User: My target is a PilZ domain-containing protein from Gammaproteobacteria, possibly a single domain of it. Where does my 75-residue minibinder sit on it?

Target: MRQHDRIAFRSMFRIRVHDAASGALIGYAADVSESGLKLRCDVLLEVDSLLDLRLRMRDREDRMRVAEVKMRCVWARENAQTGQYEAGLKLELPSVTFNELMNELRAGRRTPAPG

Starting binder: MKDYTIIFDYDIDYDFEDSKDEAPVYARAALTEDGKFVKAKKFNEKFPKELAEKKVEEMIQEWLKIKDELIKELQ

Co-folded model of the target and the binder:
């Protein structure tokens, strides 16, 4: 990624969030927990709306990991510094693929074992 | 007197599995004035993979010119 003068680099492009039906990029996960995530996006989400999402990230072995989730928007706000929006999303239903993605995130925070 | 900065982000998603020929391209340039958001231009569309880097480079050049235009609109 190229750097320009006074350009802030955002490391949050790690987990991409897509609408599951259309495939459209909604935004990027900022924080992820066992029960949900914080979304950074360019649209103000409606509180209590339900979203069918596909989360995508690369794991430690450079393989694409995909989680399919249904999430409820529990809060949303504007970031006055960037003009983007943030939303807290909570799992509406358990998701095996989300648990697998969370396992990969935890493993990725450690030095990989020698191959 | 006023401090203007561009917050510039882009992402070319070469690994998009829903299409072998296209990739989602995200790009955003946001003008800030004294650390506060003023205005942004953005692109969030699928684009042919082989042309995506050229498209982003064209947008970067266009958006480098935008700082002066956005500042003029504030005056």
């Amino acid at each position: 990624m190229r750097q320009h003068d006074r350009i802030a680099f955002r490391s949050m492009f790690r987990i991409r969030v897509h609408d599951a039906a259309s495939g459209a990029l909604i935004g990027y996960a900022a924080d992820v927990s066992e029960s949900g995530l914080k979304l950074r996006c360019d649209v103000l989400l409606e509180v209590d709306s339900l979203l069918d999402l596909r989360l995508r990230m690369r794991d430690r072995e450079d393989r694409m990991r995909v989680a399919e989730v249904k999430m409820r928007c529990v809060w949303a706000r504007e970031n006055a510094q960037t003009g983007q929006y943030e939303a807290g999303l909570k799992l509406e239903l358990p998701s095996v693929t989300f648990n697998e993605l969370m396992n990969e995130l935890r493993a990725g925070r450690r030095t990989p074992a020698p191959g | 007197m006023k401090d203007y900065t561009i917050i510039f982000d882009y992402d070319i998603d070469y690994d998009f599995e829903d299409s072998k020929d296209e990739a989602p391209v995200y790009a955003r340039a946001a003008l800030t004035e004294d650390g506060k958001f003023v205005k942004a231009k953005k692109f969030n569309e699928k684009f042919p993979k082989e042309l995506a880097e050229k498209k982003v480079e064209e947008m970067i050049q266009e958006w480098l010119k935008i700082k002066d235009e956005l500042i003029k609109e504030l005056q």

Model: It covers a stretch of strands and loops. There the target offers arginines, including Arg16, Arg54, Arg56 and Arg58, a patch formed by Phe13, Leu25 and Tyr28 near Asp42, and a turn from Ala80 to Gln84. All structures here are computed, so every effect on binding is a prediction rather than a measurement. Each variant is compared with the reference, the best design so far, initially your starting binder.

User: What does T5D/Y26L do?

Model: Binder Thr5, in the first strand, rests against target Arg6. Binder Tyr26, in the second, contacts target Phe13, Leu25, Tyr28 and Asp42 and hydrogen-bonds to Asp42 and Gln84. The variant is a far poorer predicted binder, with no reliable placement on the target. Losing tyrosine's ring and hydroxyl is a plausible cause, though T5D may contribute.

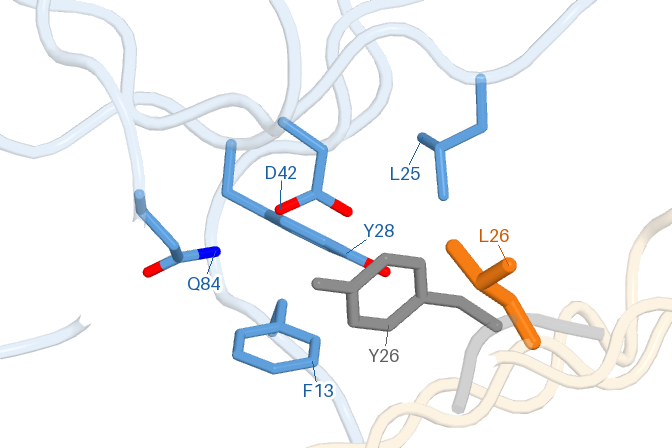
Y26L, with the old side chain gray, the new one orange, and target Phe13, Leu25, Tyr28, Asp42 and Gln84 blue. Throughout, dashed lines are the polar contacts of just the one model drawn; the text follows the consensus of the predictions, so the two can differ.

User: And F8L/Y26F?

Model: Alongside Tyr26, this changes the binder's first-strand Phe8, which grazes target Ile7 and Ala8. It is predicted to bind more weakly. Leu8 has no lasting contact, and Phe26 only brushes target Tyr28 and Asp42. The hydroxyl's hydrogen bonds may be what seats the ring.

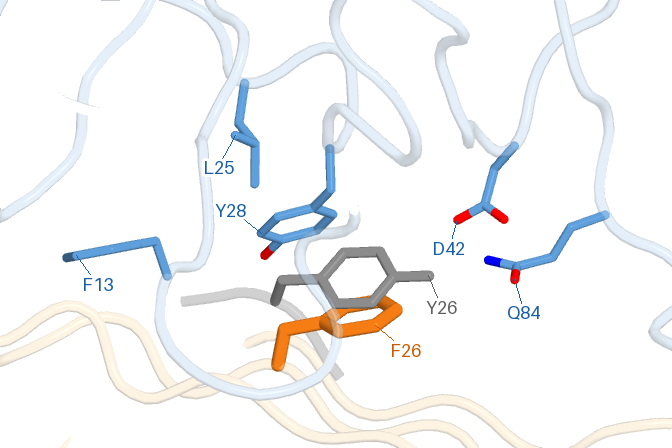
Y26F beside target Phe13, Leu25, Tyr28, Asp42 and Gln84.

User: What about D18E/N44D/W63L?

Model: In the binder, loop residue Asp18 pairs with target Arg54, third-strand Asn44 hydrogen-bonds to target Leu25's backbone, and helical Trp63 has no regular partner. The combination is predicted to be neutral. Both polar contacts vanish and Leu63 skims target Ile7, suggesting that those bonds are dispensable or offset by new ones elsewhere.

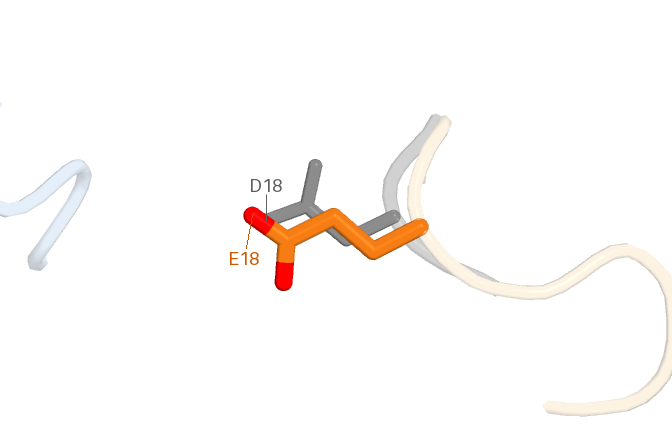
D18E, with the old binder overlaid on the new pose and no target residue near enough to draw.

User: How does T5D/F37Q/N44L fare?

Model: Binder Thr5 and Asn44 touch target Arg6 and Leu25, respectively. Third-strand Phe37 lies against target Thr82 and Gly83, with backbone hydrogen bonds to Ala80 and Gln81. The variant is much less likely to bind, by the model. No dependable complex emerges, so blame cannot be assigned, although lost aromatic packing could matter.

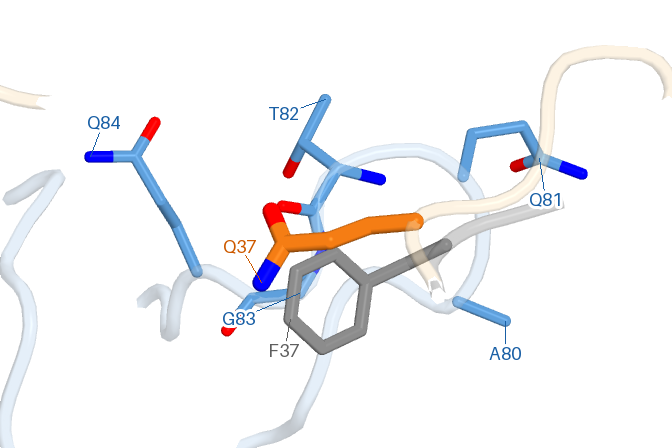
F37Q overlaid on the earlier pose, beside target Ala80 through Gln84.

User: What happens with F8I/F16T?

Model: Binder Phe8 lightly touches target Ile7 and Ala8, as loop residue Phe16 does target His18, Gly23 and Arg56. Predicted binding is about unchanged. Ile8 packs against target Ile7 and Phe9 and makes backbone bonds to Ala8 and Arg10, while Thr16 grazes target Arg56. The added strand pairing brings no evident net gain.

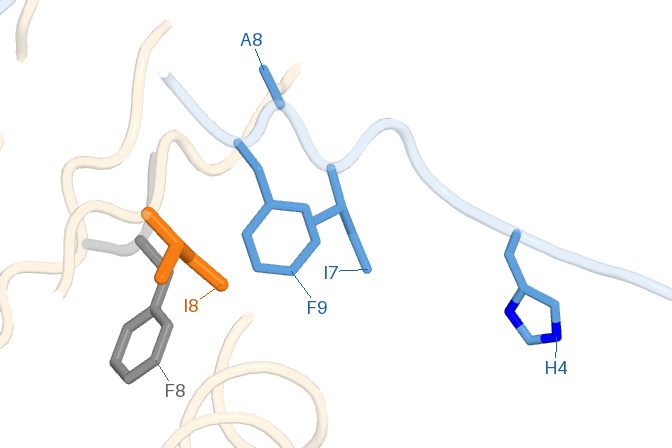
F8I near target His4, Ile7, Ala8 and Phe9.

User: And D9E/D18E/N44E?

Model: The binder's first-strand Asp9 leans on target Arg10 and Phe13, while its Asp18 and Asn44 engage target Arg54 and Leu25. The set is predicted to be neutral. The longer Glu9 reaches target Arg40, while Glu18 and Glu44 disengage. Binder Tyr26 loses its hydrogen bonds too, so either they are not essential or new salt bridges compensate.

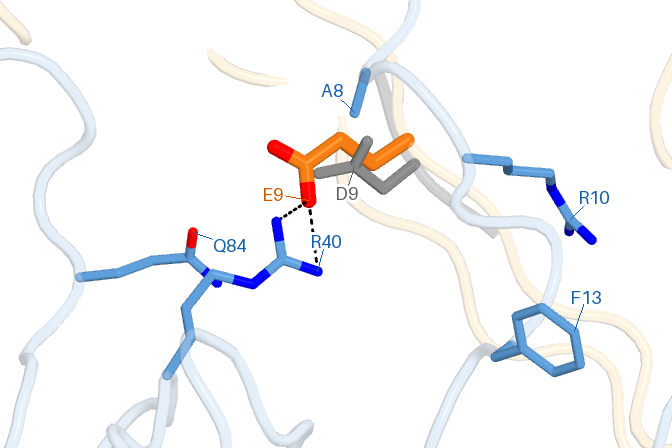
D9E among target Arg10, Phe13 and Arg40.

User: What does D13N/F16I do?

Model: Binder Asp13, in the same loop as the loosely engaged Phe16, forms salt bridges with target Arg16 and Arg56. This variant is a poorer predicted binder. Asn13 hydrogen-bonds to target Arg16 but cannot keep the bridges, and Ile16 brushes target Arg56. Lost charge is the likelier cause, since threonine at binder position 16 appears tolerated.

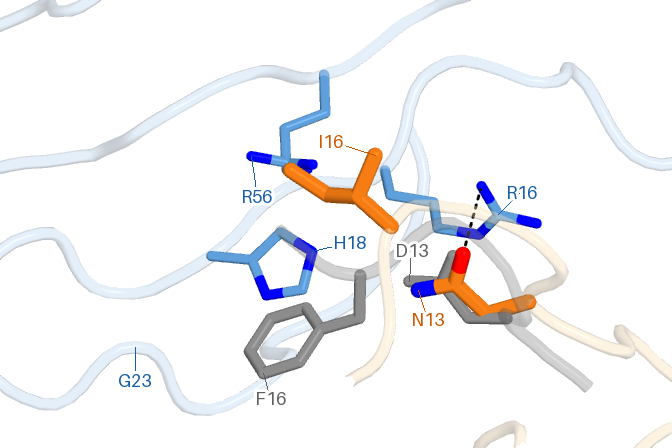
D13N/F16I with target Arg16, His18, Gly23 and Arg56.

User: How about D9Y/W63Y?

Model: Binder Asp9 contacts target Arg10 and Phe13, and binder Trp63 holds nothing consistently. The variant is about as likely to bind, by the model. Tyr9 keeps the same partners and Tyr63 stays unengaged, so position 9 apparently needs no negative charge.

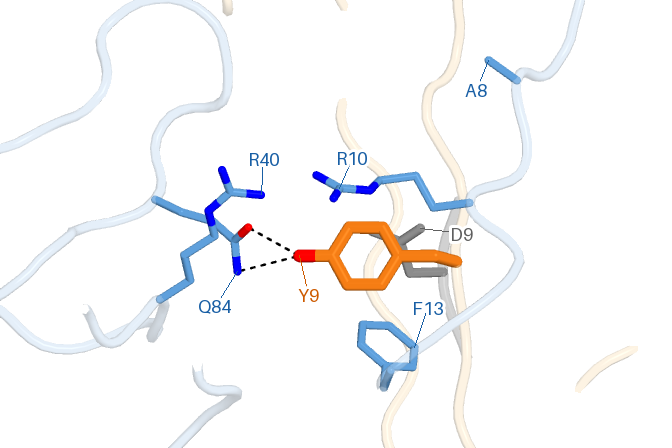
D9Y near target Arg10, Phe13 and Arg40.

User: And D9E/N44L?

Model: These replace binder Asp9, against target Arg10 and Phe13, and binder Asn44, bonded to target Leu25. The predicted effect is neutral. Glu9 touches target Arg10 and pairs with Arg40. Leucine's side chain cannot make Asn44's hydrogen bond, which again looks optional.

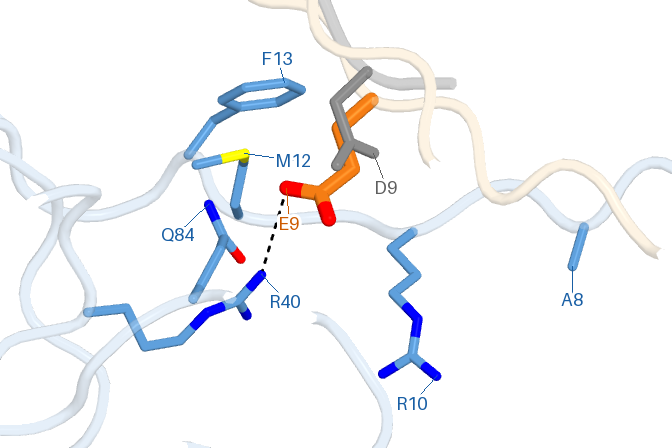
D9E beside target Arg10, Met12, Phe13 and Arg40.

User: What about D9E/I60K?

Model: Binder Asp9 starts against target Arg10 and Phe13, while the binder's helical Ile60 lacks a stable partner. The variant is predicted to bind about as tightly. Glu9 bridges to target Arg10 and Arg40, and Lys60 meets target Phe9. Binder Arg28 loses its salt bridge to target Asp42, perhaps cancelling those gains.

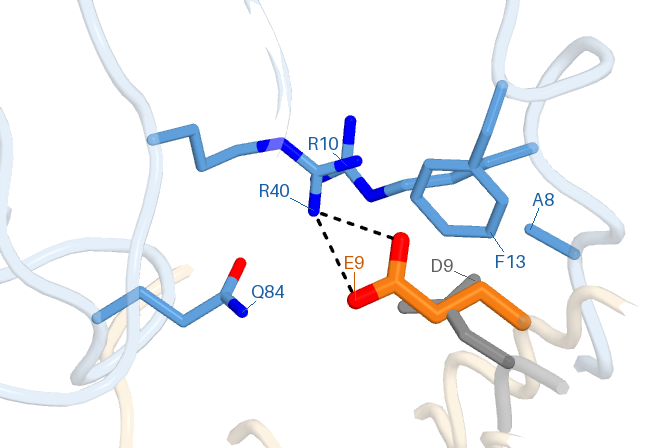
D9E with target Ala8, Arg10, Phe13 and Arg40.

User: How does D13Y/F16Y compare?

Model: Binder Asp13 pairs with target Arg16 and Arg56, and binder Phe16 skims target His18, Gly23 and Arg56. The substitutions are predicted to be strongly deleterious, leaving no trustworthy pose. A bulky, uncharged ring probably suits those arginines poorly, though Tyr16 may share responsibility.

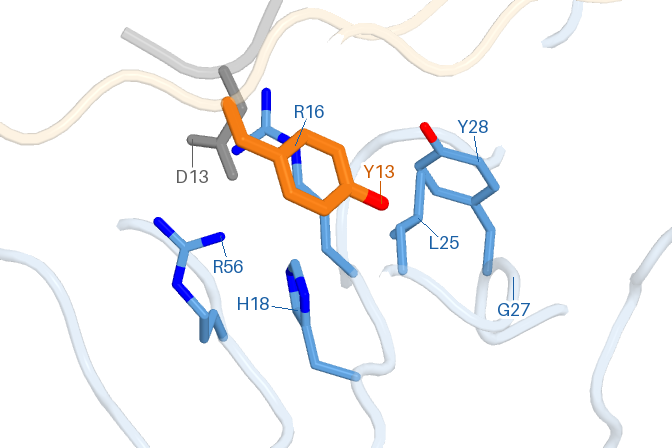
D13Y overlaid on the earlier pose, near target Arg16, His18, Tyr28 and Arg56.

User: And Y10E/Y26F?

Model: The binder's first-strand Tyr10 just reaches target Phe13, part of the patch that binder Tyr26 covers. The variant is predicted to bind far more weakly, and its position is unresolved. Adding charge near that patch may compound the loss of Tyr26's hydroxyl.

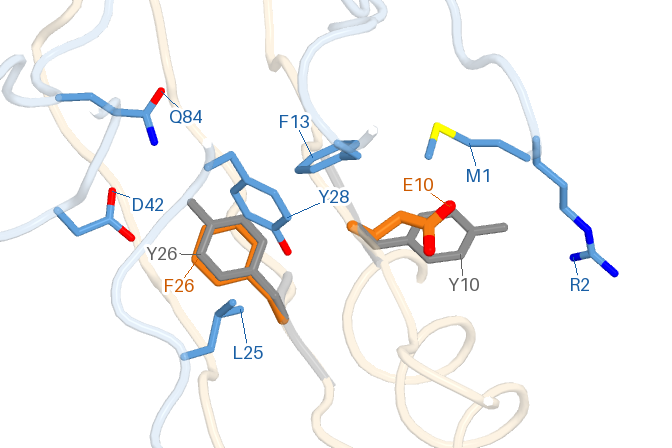
Y10E/Y26F overlaid on the earlier pose, with target Phe13, Leu25, Tyr28 and Asp42.

User: What does D3H/F37H do?

Model: Binder loop residue Asp3 pairs with target Arg6, and binder Phe37 lines the target's Ala80 to Gly83 turn. This variant is less likely to bind, by the model. The binder shifts, His3 disengages, and His37 retains only target Thr82. Either the lost salt bridge or a looser fit at the turn could explain it.

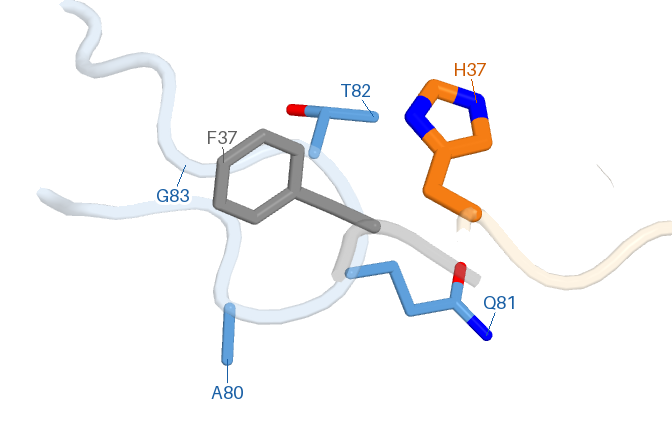
F37H against target Ala80 through Gly83.

User: What about F8V/D13W?

Model: Binder Phe8 grazes target Ile7 and Ala8, and binder Asp13 bridges target Arg16 and Arg56. The result is a much poorer predicted binder with no settled arrangement. Since isoleucine appears tolerated at position 8, swapping a small acid for tryptophan is the stronger suspect.

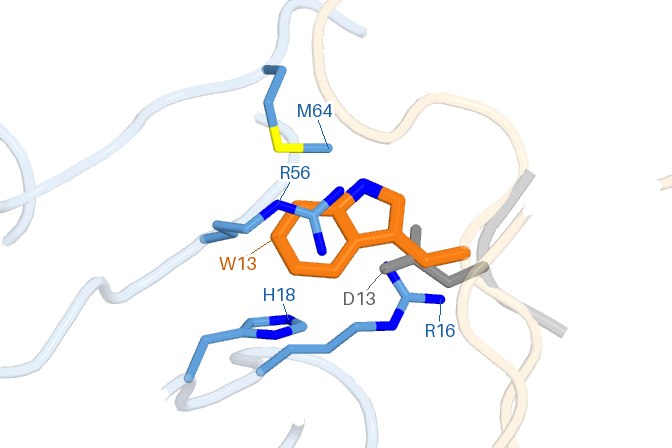
D13W overlaid on the earlier pose, near target Arg16, His18, Arg56 and Met64.

User: And I7T/D9A?

Model: The binder's first-strand Ile7 brushes target Ala8, Gln81 and Thr82, and its Asp9 rests on target Arg10 and Phe13. This variant is predicted to bind more tightly and becomes the reference. Neither new residue makes a persistent contact. Binder Phe16 settles onto target Gly23, while binder Phe37 loses its backbone bond to target Gln81. These contacts do not clearly explain the gain.

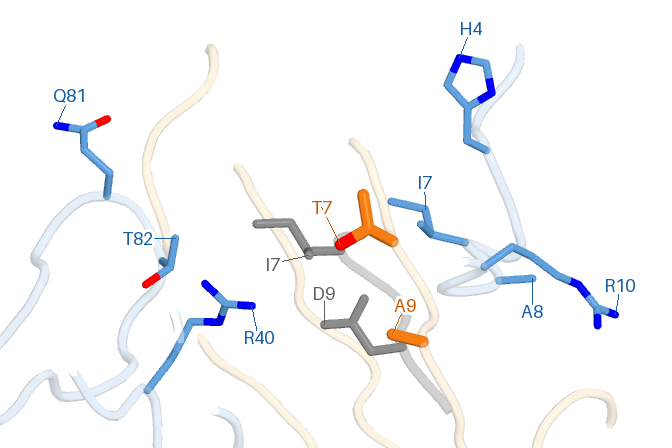
I7T/D9A near target Ala8, Arg10, Gln81 and Thr82.

User: How does E17D/F37I fare?

Model: Binder loop residue Glu17 forms a salt bridge with target Arg56, and binder Phe37 covers target Thr82 and Gly83. The pair is predicted to be strongly deleterious. Asp17 loses contact, Ile37 sits on target Gln81 and Thr82, and binder Arg28 loses its bridge to target Asp42. Shorter reach and altered packing may both contribute.

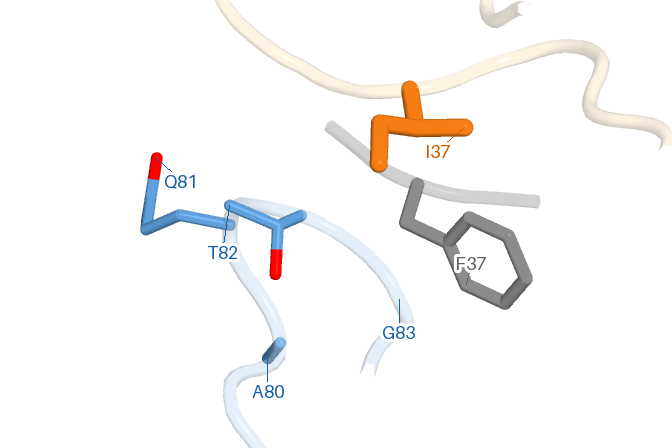
F37I beside target Ala80 through Gly83.

User: What happens with E22Y/K42L/I60A?

Model: The binder's third-strand Lys42 lies against target Asp42, while its second-strand Glu22 and helical Ile60 have no regular partners. This is a better predicted binder, so all three substitutions carry forward. Leu42 keeps that contact, and Tyr22 and Ala60 remain unengaged. Target Arg56 gains packing from binder Phe16 but loses its bridge to binder Glu17. The cause of the improvement is unclear.

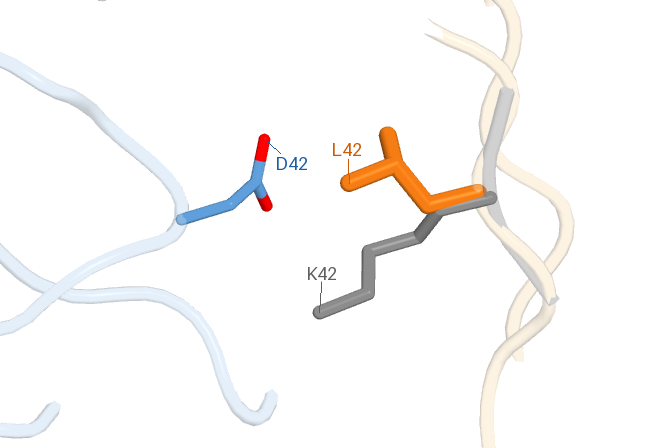
K42L next to target Asp42.

User: And F16W/K41L?

Model: Binder Phe16 now rests on target His18 and Arg56, while the binder's third-strand Lys41 makes no lasting contact. The substitutions are predicted to be beneficial and join the reference. Trp16 spans target His18, Gly23 and Arg56, and Leu41 stays unengaged. Binder Glu17 and Asp18 regain bridges to target Arg56 and Arg54, and binder Phe37 bonds to target Ala80's backbone. The larger ring plausibly steadies the loop, though its effect is not isolated.

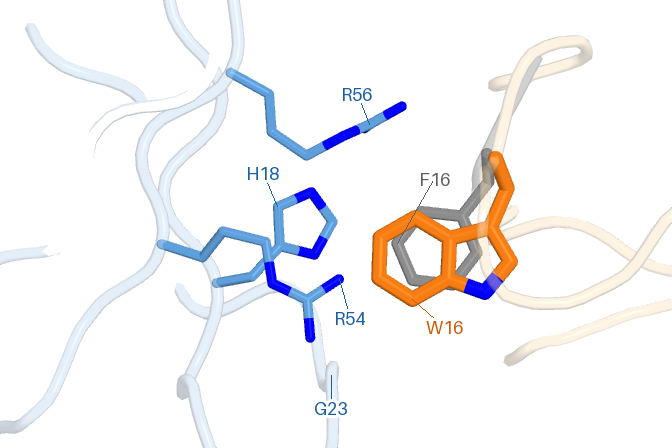
F16W among target His18, Gly23, Arg54 and Arg56.

User: What about R28N/F37T?

Model: The binder's second-strand Arg28 pairs with target Asp42, hydrogen-bonds to target Thr82's backbone and lies against target Gln84. Binder Phe37 contacts target Ala80, Thr82 and Gly83. By the model, the variant is far less likely to bind and has no credible pose. Two shorter side chains probably leave that turn unsupported.

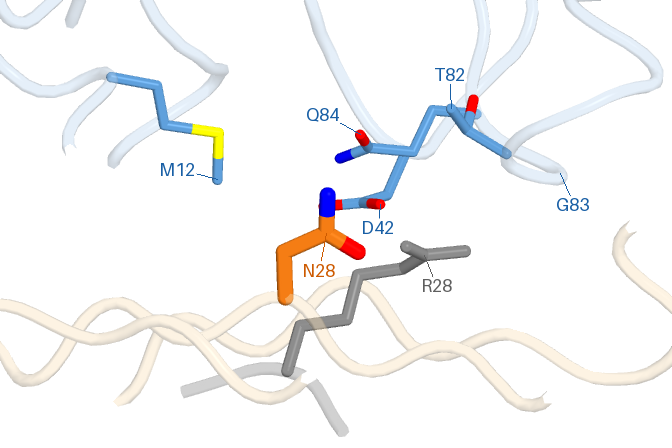
R28N overlaid on the earlier pose, near target Asp42, Thr82, Gly83 and Gln84.

User: Which design is best overall, and what does this target want?

Model: The best carries I7T/D9A/F16W/E22Y/K41L/K42L/I60A. It is a far better predicted binder than the start, with a confidently modeled interface.

Final binder: MKDYTITFAYDIDYDWEDSKDYAPVYARAALTEDGKFVKALLFNEKFPKELAEKKVEEMAQEWLKIKDELIKELQ

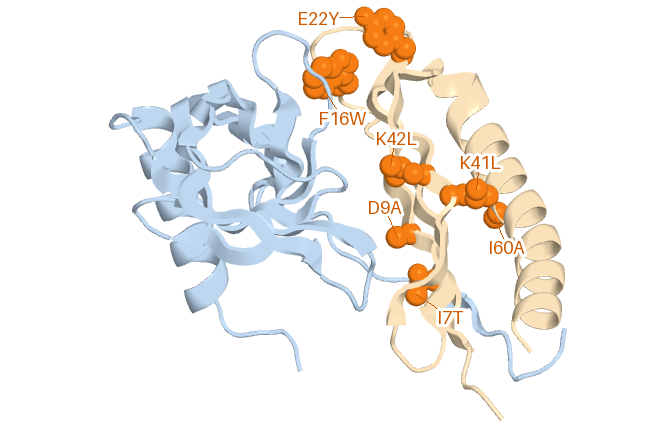
The whole final complex, with the target pale blue, the binder pale orange, and side chains differing from the start as orange spheres.

The predictions favor an acidic binder loop facing the target's arginines, especially a small, charged Asp13 at target Arg16 and Arg56, accompanied by binder Asp11, Asp15, Glu17 and Asp18. They also favor binder Tyr26, with its ring and hydroxyl, on the target's Phe13, Leu25, Tyr28 and Asp42, and the binder's long, basic Arg28 and aromatic Phe37 around target Thr82. Tryptophan at binder position 16 appears to suit target His18, Gly23 and Arg56.

Binder positions 9, 18, 44, 60 and 63 look permissive, and extra salt bridges alone do not guarantee tighter predicted binding. The predictions argue against removing the charge or adding bulk at binder position 13, and against replacing binder Tyr26 or Phe37. T5D, Y10E, E17D and R28N also warrant caution. Because every variant combines substitutions, each of these preferences remains an inference.